Reshaping a nanobody interface with Haze protective factor 1

The starting design is a 125-residue nanobody that sits against the β-strands of its target, Haze protective factor 1, holding on mainly through CDR2 and CDR3. All structures and all gains or losses in binding described here come from computation, and none has been checked by experiment.

Target sequence: MGVSTDRVSGTVEIDRSIFGIDESRRPGEPERPFWTDLPVDAGPVQVSHGTVLVRSEAQAHDVEVTLEMGAELSKPMGAEFELLGEWPYHSGSGDLVVCTIDGPEFSFAVPADSRFVLRVFRSGGASAAARFDELMGHQYPITGLEAYHFLFVPRA

Starting nanobody: DVQLVESGGGLVQPGGSLRLSCAASGRGFSSRAMGWFRQAPGKAREFVVAIGRKRRTLDAVSLEGRFTISRDNAKNTVYLQINSLRPEDTAVYYCASSSLGDGAISTNESGMAYWGQGTLVTVSS

Folding the sequences together gives this model.
Amino acid sequence: MGVSTDRVSGTVEIDRSIFGIDESRRPGEPERPFWTDLPVDAGPVQVSHGTVLVRSEAQAHDVEVTLEMGAELSKPMGAEFELLGEWPYHSGSGDLVVCTIDGPEFSFAVPADSRFVLRVFRSGGASAAARFDELMGHQYPITGLEAYHFLFVPRA
Amino acid sequence: DVQLVESGGGLVQPGGSLRLSCAASGRGFSSRAMGWFRQAPGKAREFVVAIGRKRRTLDAVSLEGRFTISRDNAKNTVYLQINSLRPEDTAVYYCASSSLGDGAISTNESGMAYWGQGTLVTVSS
Repeated sequence: MGVSTDRVSGTVEIDRSIFGIDESRRPGEPERPFWTDLPVDAGPVQVSHGTVLVRSEAQAHDVEVTLEMGAELSKPMGAEFELLGEWPYHSGSGDLVVCTIDGPEFSFAVPADSRFVLRVFRSGGASAAARFDELMGHQYPITGLEAYHFLFVPRA
Repeated sequence: DVQLVESGGGLVQPGGSLRLSCAASGRGFSSRAMGWFRQAPGKAREFVVAIGRKRRTLDAVSLEGRFTISRDNAKNTVYLQINSLRPEDTAVYYCASSSLGDGAISTNESGMAYWGQGTLVTVSS
């Protein structure tokens, strides 16, 4: 049995309110930031093929991120999490990369050429902007405002 | 080239704690992602925890937060603090490093460019 990491969790320092998920570039492909062709102002999450754009409610902070592949969450979701939506998601390479405006932060492996329904959950969104305003200039790093959970549910 | 040397392994009792170290040589330590993997007898090597160039971390959720990575860029050293040790944590623990200038964390061993020789941790009463 090879490496079987179906769930990872960590923090990501974001700026400009955005982060995302993209696929690693193929050799010879030009670099395109994950936000290039997705409408930042159209809601908290935008998904196109293998790219996910997330707009946080706070400009700059450490965001908790969990990525998980499976039919259901491996642990119960806290009551403070809300489902932001579901999208078809297709990965060609299977090498998913969480990115910020500073570039790639970490990777998460799924099978190559795989299809999912991507479900995205968030905690803290309703209060994040106000709490950020209270903490900005008084605390660094700013933490505990939002957490995101990305669930990749396999499809045929 | 980077050389990685782990230390701090040994025999510990269940419920105990252990701190592993990984000394790195070579250029660009502060710009590299560093990680710990482990291989239990008869099993494939698995991801434990990693730290990126910005000191943010990613850990395998199945380990329930018992494994904490940190880095000291001045000493070119990465640490692994293991708490609440269980017999199933018995394994050879490997330090791994990304390529120069690649500060992103990989949970896949094929995404790590350099590996240490490993240090054995045995958890037994």

Residues are numbered sequentially along each chain, without an antibody numbering scheme. Nanobody T57, D59 and V61 form backbone hydrogen bonds with target T11, S9 and R7, while I105 in CDR3 pairs with the backbone of target E105 and S107. Nanobody F47, L58 and V61 gather around target V8, and K54 and R56 form salt bridges with acidic target residues. Each candidate carries replacements in the nanobody and is compared with the parent, the best design so far.

The first candidate is T107D, at a CDR3 threonine that brushes target V8, S107, F108 and A109. It is disfavored by the calculation. No reliable pose emerges, possibly because a carboxylate is poorly suited to these largely nonpolar neighbors.

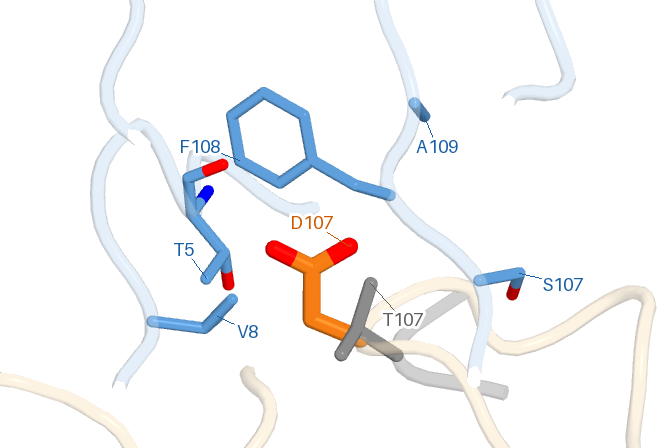
T107D overlaid on the parent's pose near target V8, S107, F108 and A109, with the old side chain gray, the new one orange and target residues blue. Dashes in these pictures mark polar contacts in a single prediction; the text counts only contacts that most of the models share.

The next combines L58D, S106K and N108A. L58 rests on target V8, S9 and F106, while S106 and N108 only graze target S107 and A109, respectively. This candidate is expected to be a weaker binder. Its placement is uncertain; putting a charge into a hydrophobic contact is a plausible cause, although the replacements cannot be judged separately.

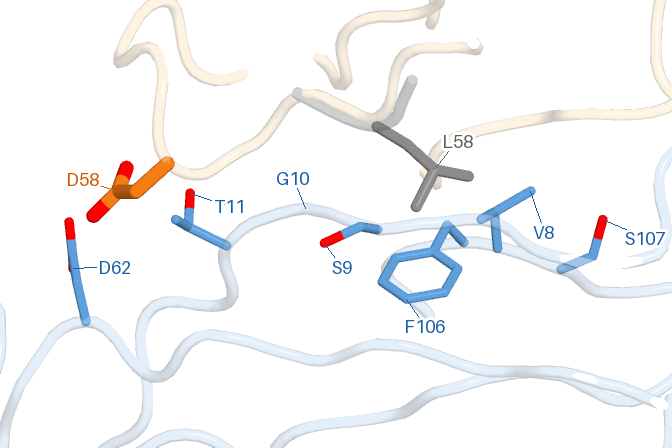
L58D overlaid on the parent's pose beside target V8, S9 and F106.

K54L, T57L and N108L replace a lysine salt-bridged to target D102 and E105, a threonine backbone-bonded to target T11, and the asparagine near target A109. The calculation disfavors the set. It yields no dependable pose, and since leucine cannot form salt bridges, lost charge pairing may contribute.

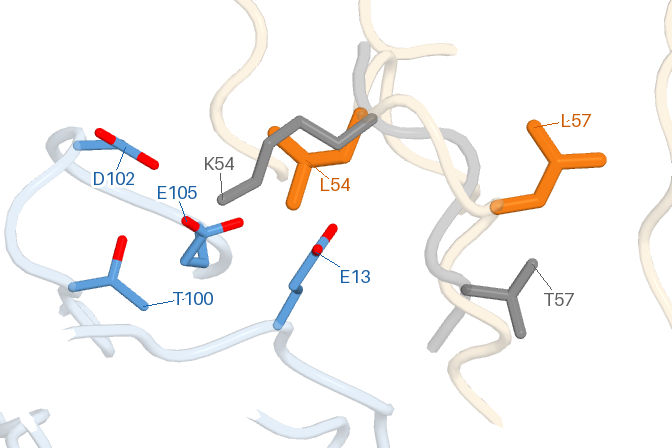
K54L and T57L with target E13, D102 and E105.

Another candidate carries R56Y, A104P and N108D. R56 lies on target T11 and E13 and forms salt bridges with E13 and D62; A104 rests on target P104 and E105, and N108 skims target A109. Weaker binding is expected. The complex is not modelled with confidence, and the missing arginine charge is only one possible explanation.

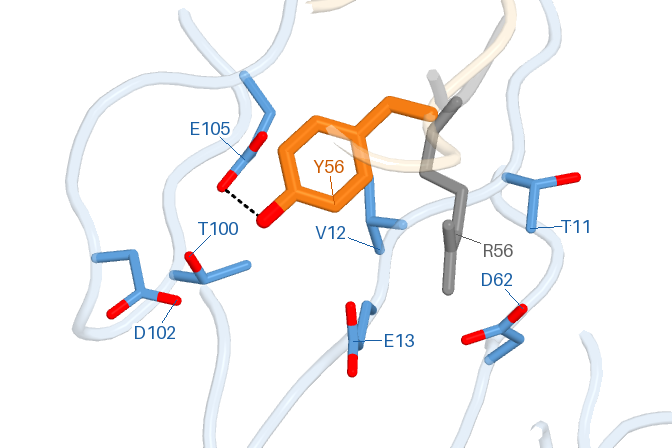
R56Y with target T11, E13 and D62.

S106T adds a methyl group to the serine that lightly touches target S107. The replacement is disfavored by the calculation. No convincing pose is found, and so faint an original contact does not explain why.

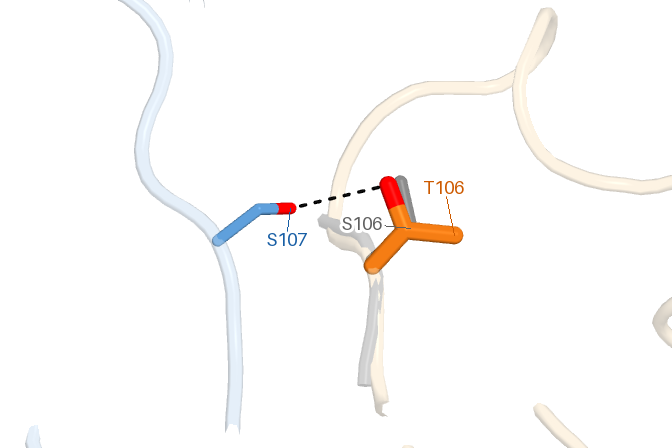
S106T beside target S107.

I105M alters the residue that lies against target F106 and pairs with the backbone of target E105 and S107. The candidate is expected to be a much stronger binder and becomes the parent. Methionine makes the same contacts, so these alone do not account for the gain. Its flexible, unbranched side chain may fit the aromatic ring more comfortably.

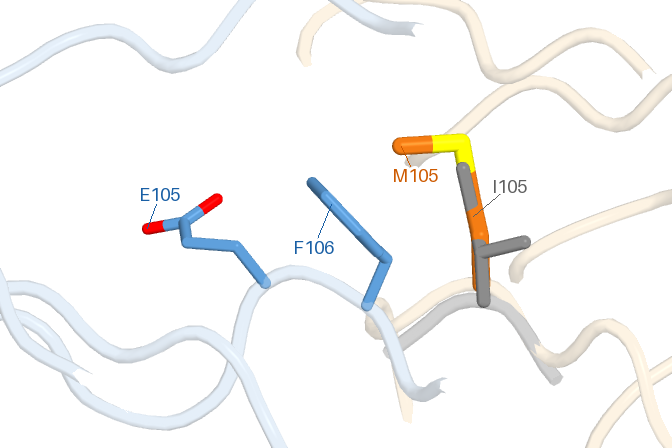
I105M with target E105 and F106.

T107D is now tested in this parent, where the threonine packs against target V8. The calculation strongly disfavors it. The pose is again unreliable, consistent with the cost of pressing a charged group against valine.

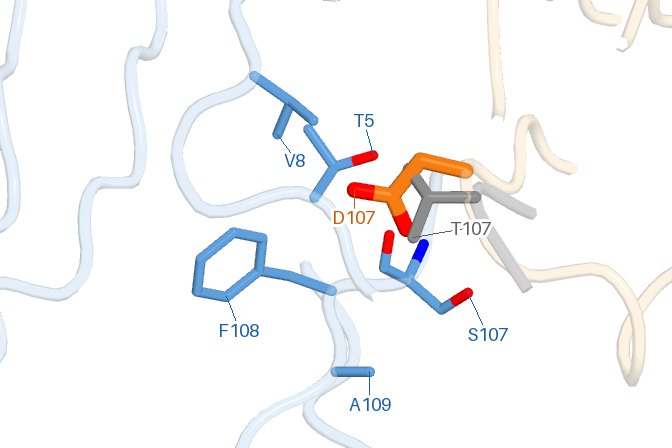
T107D overlaid on the parent's pose near target V8, S107, F108 and A109.

G52N, E109P and G111Q come together. Neither glycine has a steady contact, and E109 only grazes target M1. The combination is favored by the calculation, and all three replacements are carried forward. Q111 hydrogen-bonds to target D95 and S107, N52 brushes target E105, and P109 has no lasting contact. Nanobody D102 also settles against target P104. The glutamine's new bonds are an attractive explanation, but its contribution is not isolated.

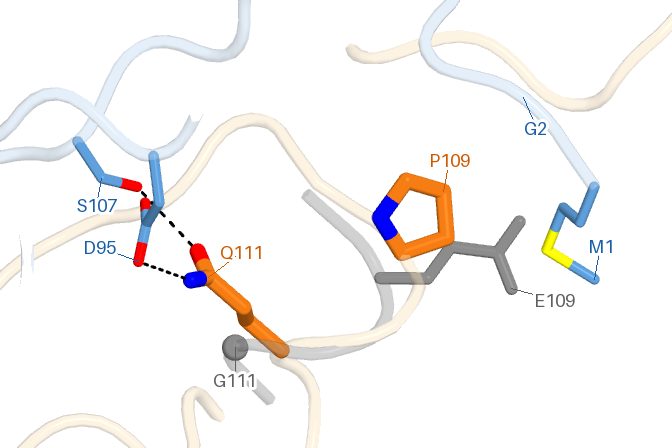
E109P and G111Q with target M1, D95 and S107.

L58Y, D102Y and S106Q replace the leucine on target V8 and F106, the aspartate on target P104, and a serine that now hydrogen-bonds to target S107. A much weaker binder is expected. The nanobody adopts a different pose, with Y58 and Q106 making no steady contact and Y102 just reaching target E105. Together, the larger side chains may not fit the original arrangement.

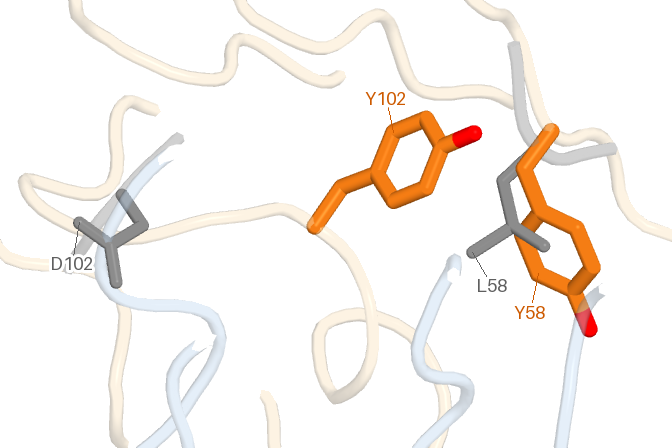
L58Y and D102Y, with the parent overlaid on the new pose and no target residue close enough to draw.

K54F changes a lysine that, in this parent, only skims target E13 and D102. It is disfavored by the calculation. Phenylalanine finds no steady partner, and the backbone bond between nanobody T57 and target T11 disappears. Even a loosely placed positive charge may be useful near this acidic surface.

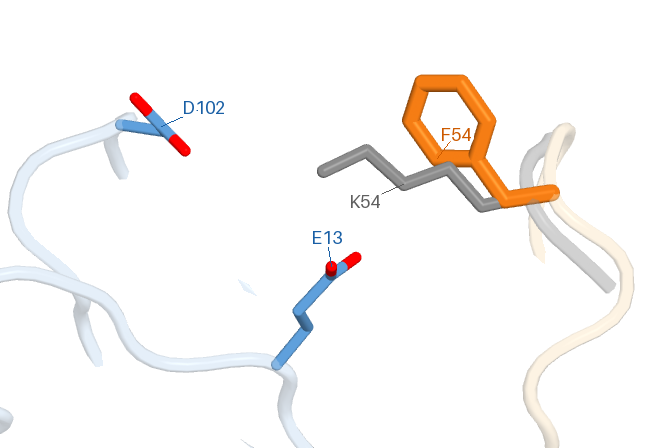
K54F with target E13 and D102.

The following candidate joins R56Y, L58T and L100Q. R56 contacts target T11, E13 and D62, L58 covers target V8 and F106, and L100 grazes target S107. The calculation disfavors it by a wide margin. Y56 packs against the arginine's old partners and hydrogen-bonds to target D62, but the salt bridges are gone. T58 keeps only target F106, and Q100 has no steady contact. Nanobody T107 gains hydrogen bonds to target S107 while S106 and Q111 lose theirs, and nanobody D102 leaves target P104. The new bonds apparently cannot offset these combined losses.

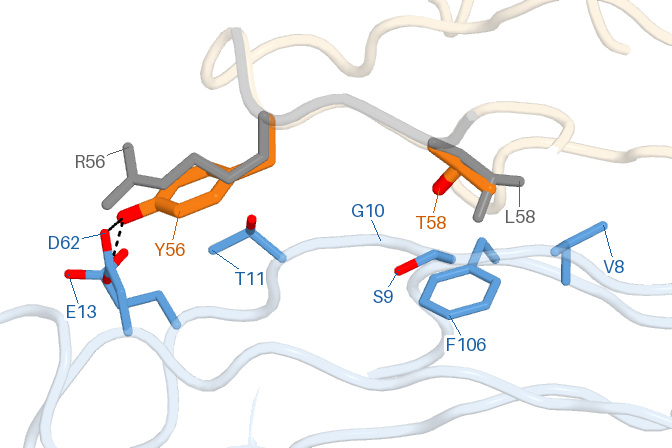
R56Y and L58T with target V8, T11, E13, D62 and F106.

L58R changes only the leucine lying on target V8 and F106. This candidate is expected to bind far more weakly. No trustworthy pose results, suggesting that a long, charged side chain suits this hydrophobic spot poorly.

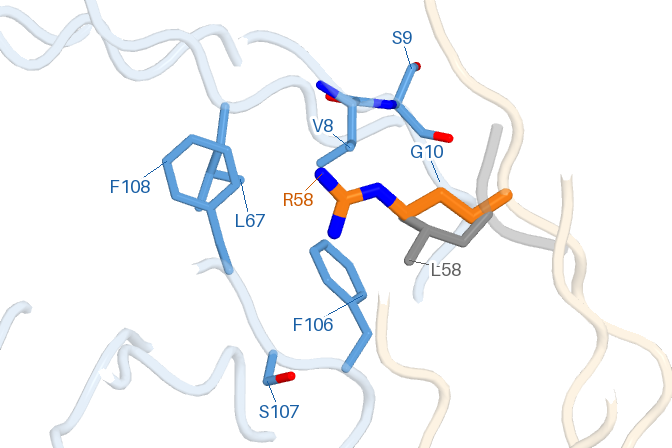
L58R overlaid on the parent's pose near target V8 and F106.

L58P puts proline at the same contact with target V8 and F106. It is heavily disfavored by the calculation. The binding mode is unresolved; proline has less reach than leucine and may distort the segment that pairs with the target strand.

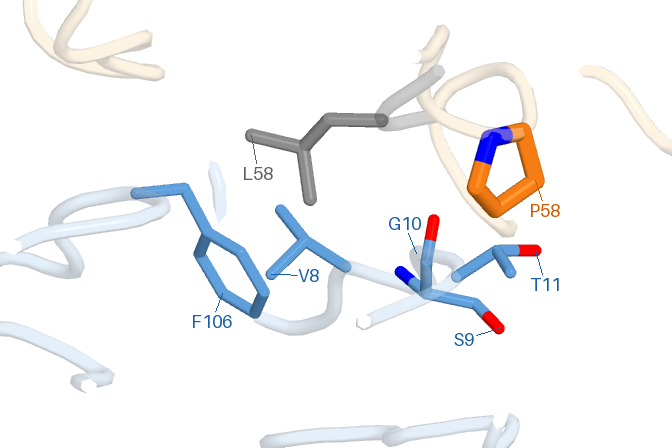
L58P overlaid on the parent's pose near target V8, S9 and F106.

Q111R replaces the glutamine that hydrogen-bonds to target D95 and S107. The candidate is expected to be a stronger binder and becomes the parent. Arginine packs against both residues and forms a salt bridge with D95, a likely source of the gain. Nanobody T107 also acquires a backbone bond with target S107 and N108 rests on target A109, although nanobody D102 loses its packing on target P104.

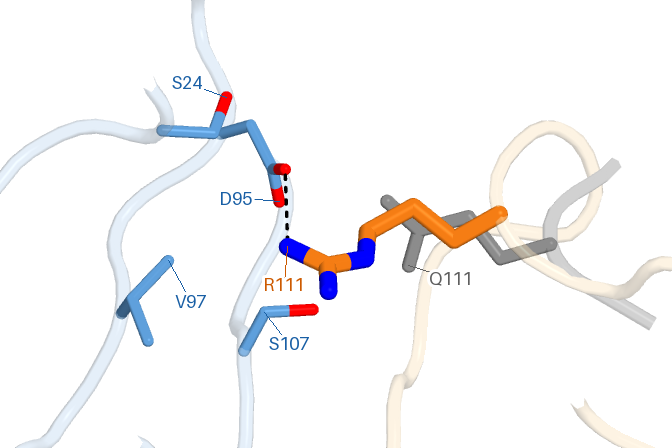
Q111R with target D95, V97 and S107.

L58Y, D59T and G103F alter the leucine on target V8 and F106, the aspartate backbone-bonded to target S9, and a glycine just touching target E105. Much weaker binding is expected. No credible pose appears. The added aromatic rings may crowd the interface, but no single replacement can be blamed.

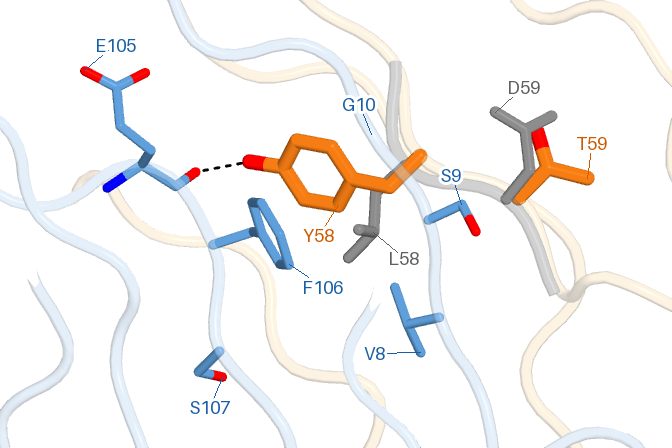
L58Y and D59T with target V8, S9 and F106.

L58Q offers a neutral, polar side chain in place of the leucine against target V8 and F106. The calculation disfavors it. The pose shifts, with Q58 touching target V3 and hydrogen-bonding to the backbone of target S9. Nanobody N52, R53 and K54 gain contacts around target D102 and E105, but F47 leaves target V8, and D59 and V61 lose their backbone bonds. Leucine thus seems to help hold the strand pairing in place.

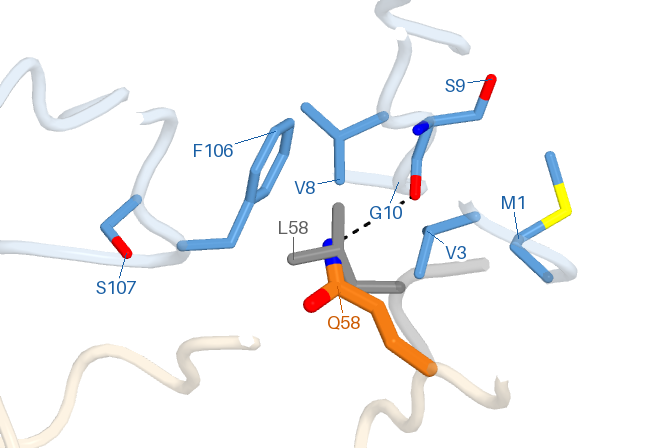
L58Q with target V3, V8, S9 and F106.

L58Y is then made alone, again replacing the contact with target V8 and F106. It is expected to be a weaker binder than the parent. Tyrosine lies across target G10, T11, E105 and F106 and bonds to the T11 backbone, but misses V8. Nanobody N52 and R53 gain hydrogen bonds, whereas M105 loses its packing on target F106 and its backbone bond to target E105, and R111 no longer packs on target S107. The larger ring appears to make its contacts at the expense of CDR3.

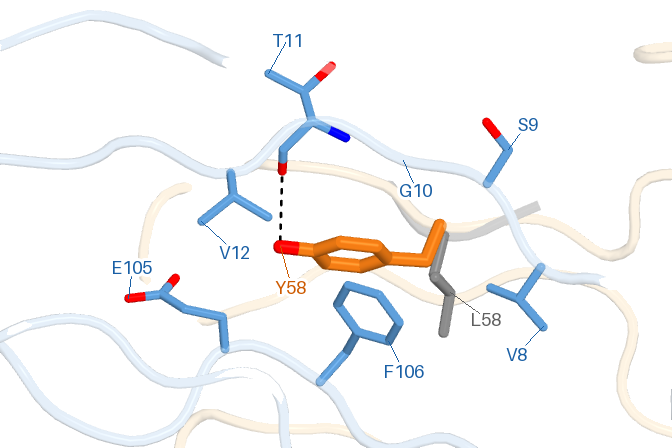
L58Y with target V8, G10, T11, E105 and F106.

A104K, M105V and T107S all fall in CDR3. A104 rests on target P104, M105 on target F106 and T107 on target V8, and the latter two also pair with the target backbone. The set is disfavored by the calculation. K104 stretches across target V97 and P104 through S107, and V105 keeps methionine's contacts, but the new serine only grazes its neighbors. Nanobody N52 and K54 gain polar contacts with target E105, while R111 loses its packing on target S107. Reduced nonpolar bulk at 105 and 107 may matter, though neither change is isolated.

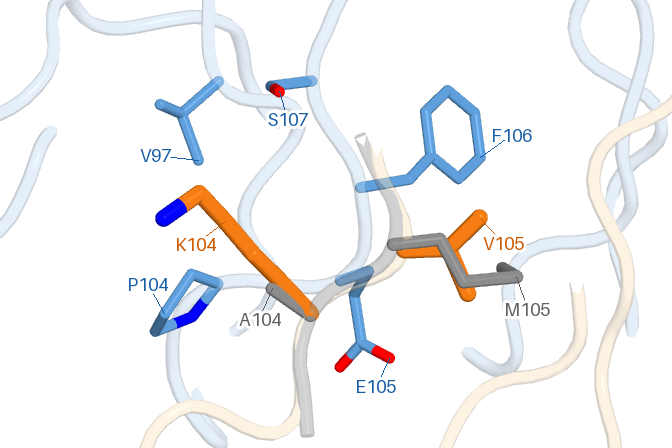
A104K and M105V with target V97, P104, E105, F106 and S107.

The best design overall carries G52N, I105M, E109P and G111R, the last reached by way of glutamine. Its interface is modelled with confidence, and it is expected to be a much stronger binder than the starting design.

Final nanobody: DVQLVESGGGLVQPGGSLRLSCAASGRGFSSRAMGWFRQAPGKAREFVVAINRKRRTLDAVSLEGRFTISRDNAKNTVYLQINSLRPEDTAVYYCASSSLGDGAMSTNPSRMAYWGQGTLVTVSS

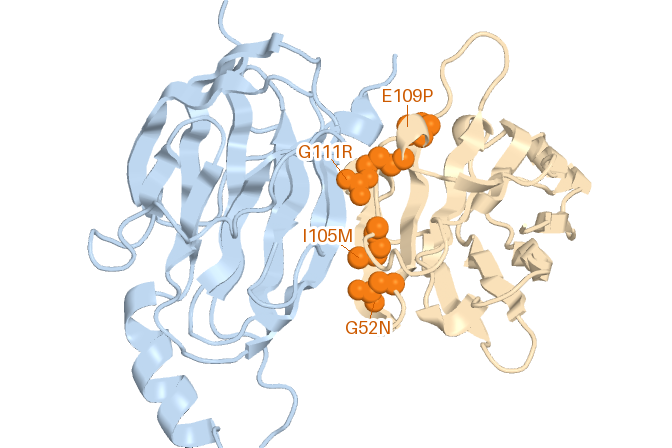
The whole final complex, with the target pale blue, the nanobody pale orange and the side chains that differ from the start shown as orange spheres.

For this target, the predictions favor backbone pairing along both strands, with nanobody D59 and V61 against target S9 and R7, and M105 and T107 against target E105 and S107. They also favor nonpolar cover for target V8 and F106, supplied by F47, L58, V61, M105 and T107. Leucine is preferred at 58 to every alternative tried, and methionine to isoleucine at 105. Around this core, the preferred design keeps a small serine at 106 and sets positive charges near acidic target residues: R56 at E13 and D62, R111 at D95, and more loosely K54 near D102.

The calculations argue against charged, polar, aromatic or proline replacements at nanobody position 58, aspartate at 107, and loss of the basic side chains in CDR2. Extra contacts are not predicted to help when they come at the cost of the strand pairing and the hydrophobic packing beside it.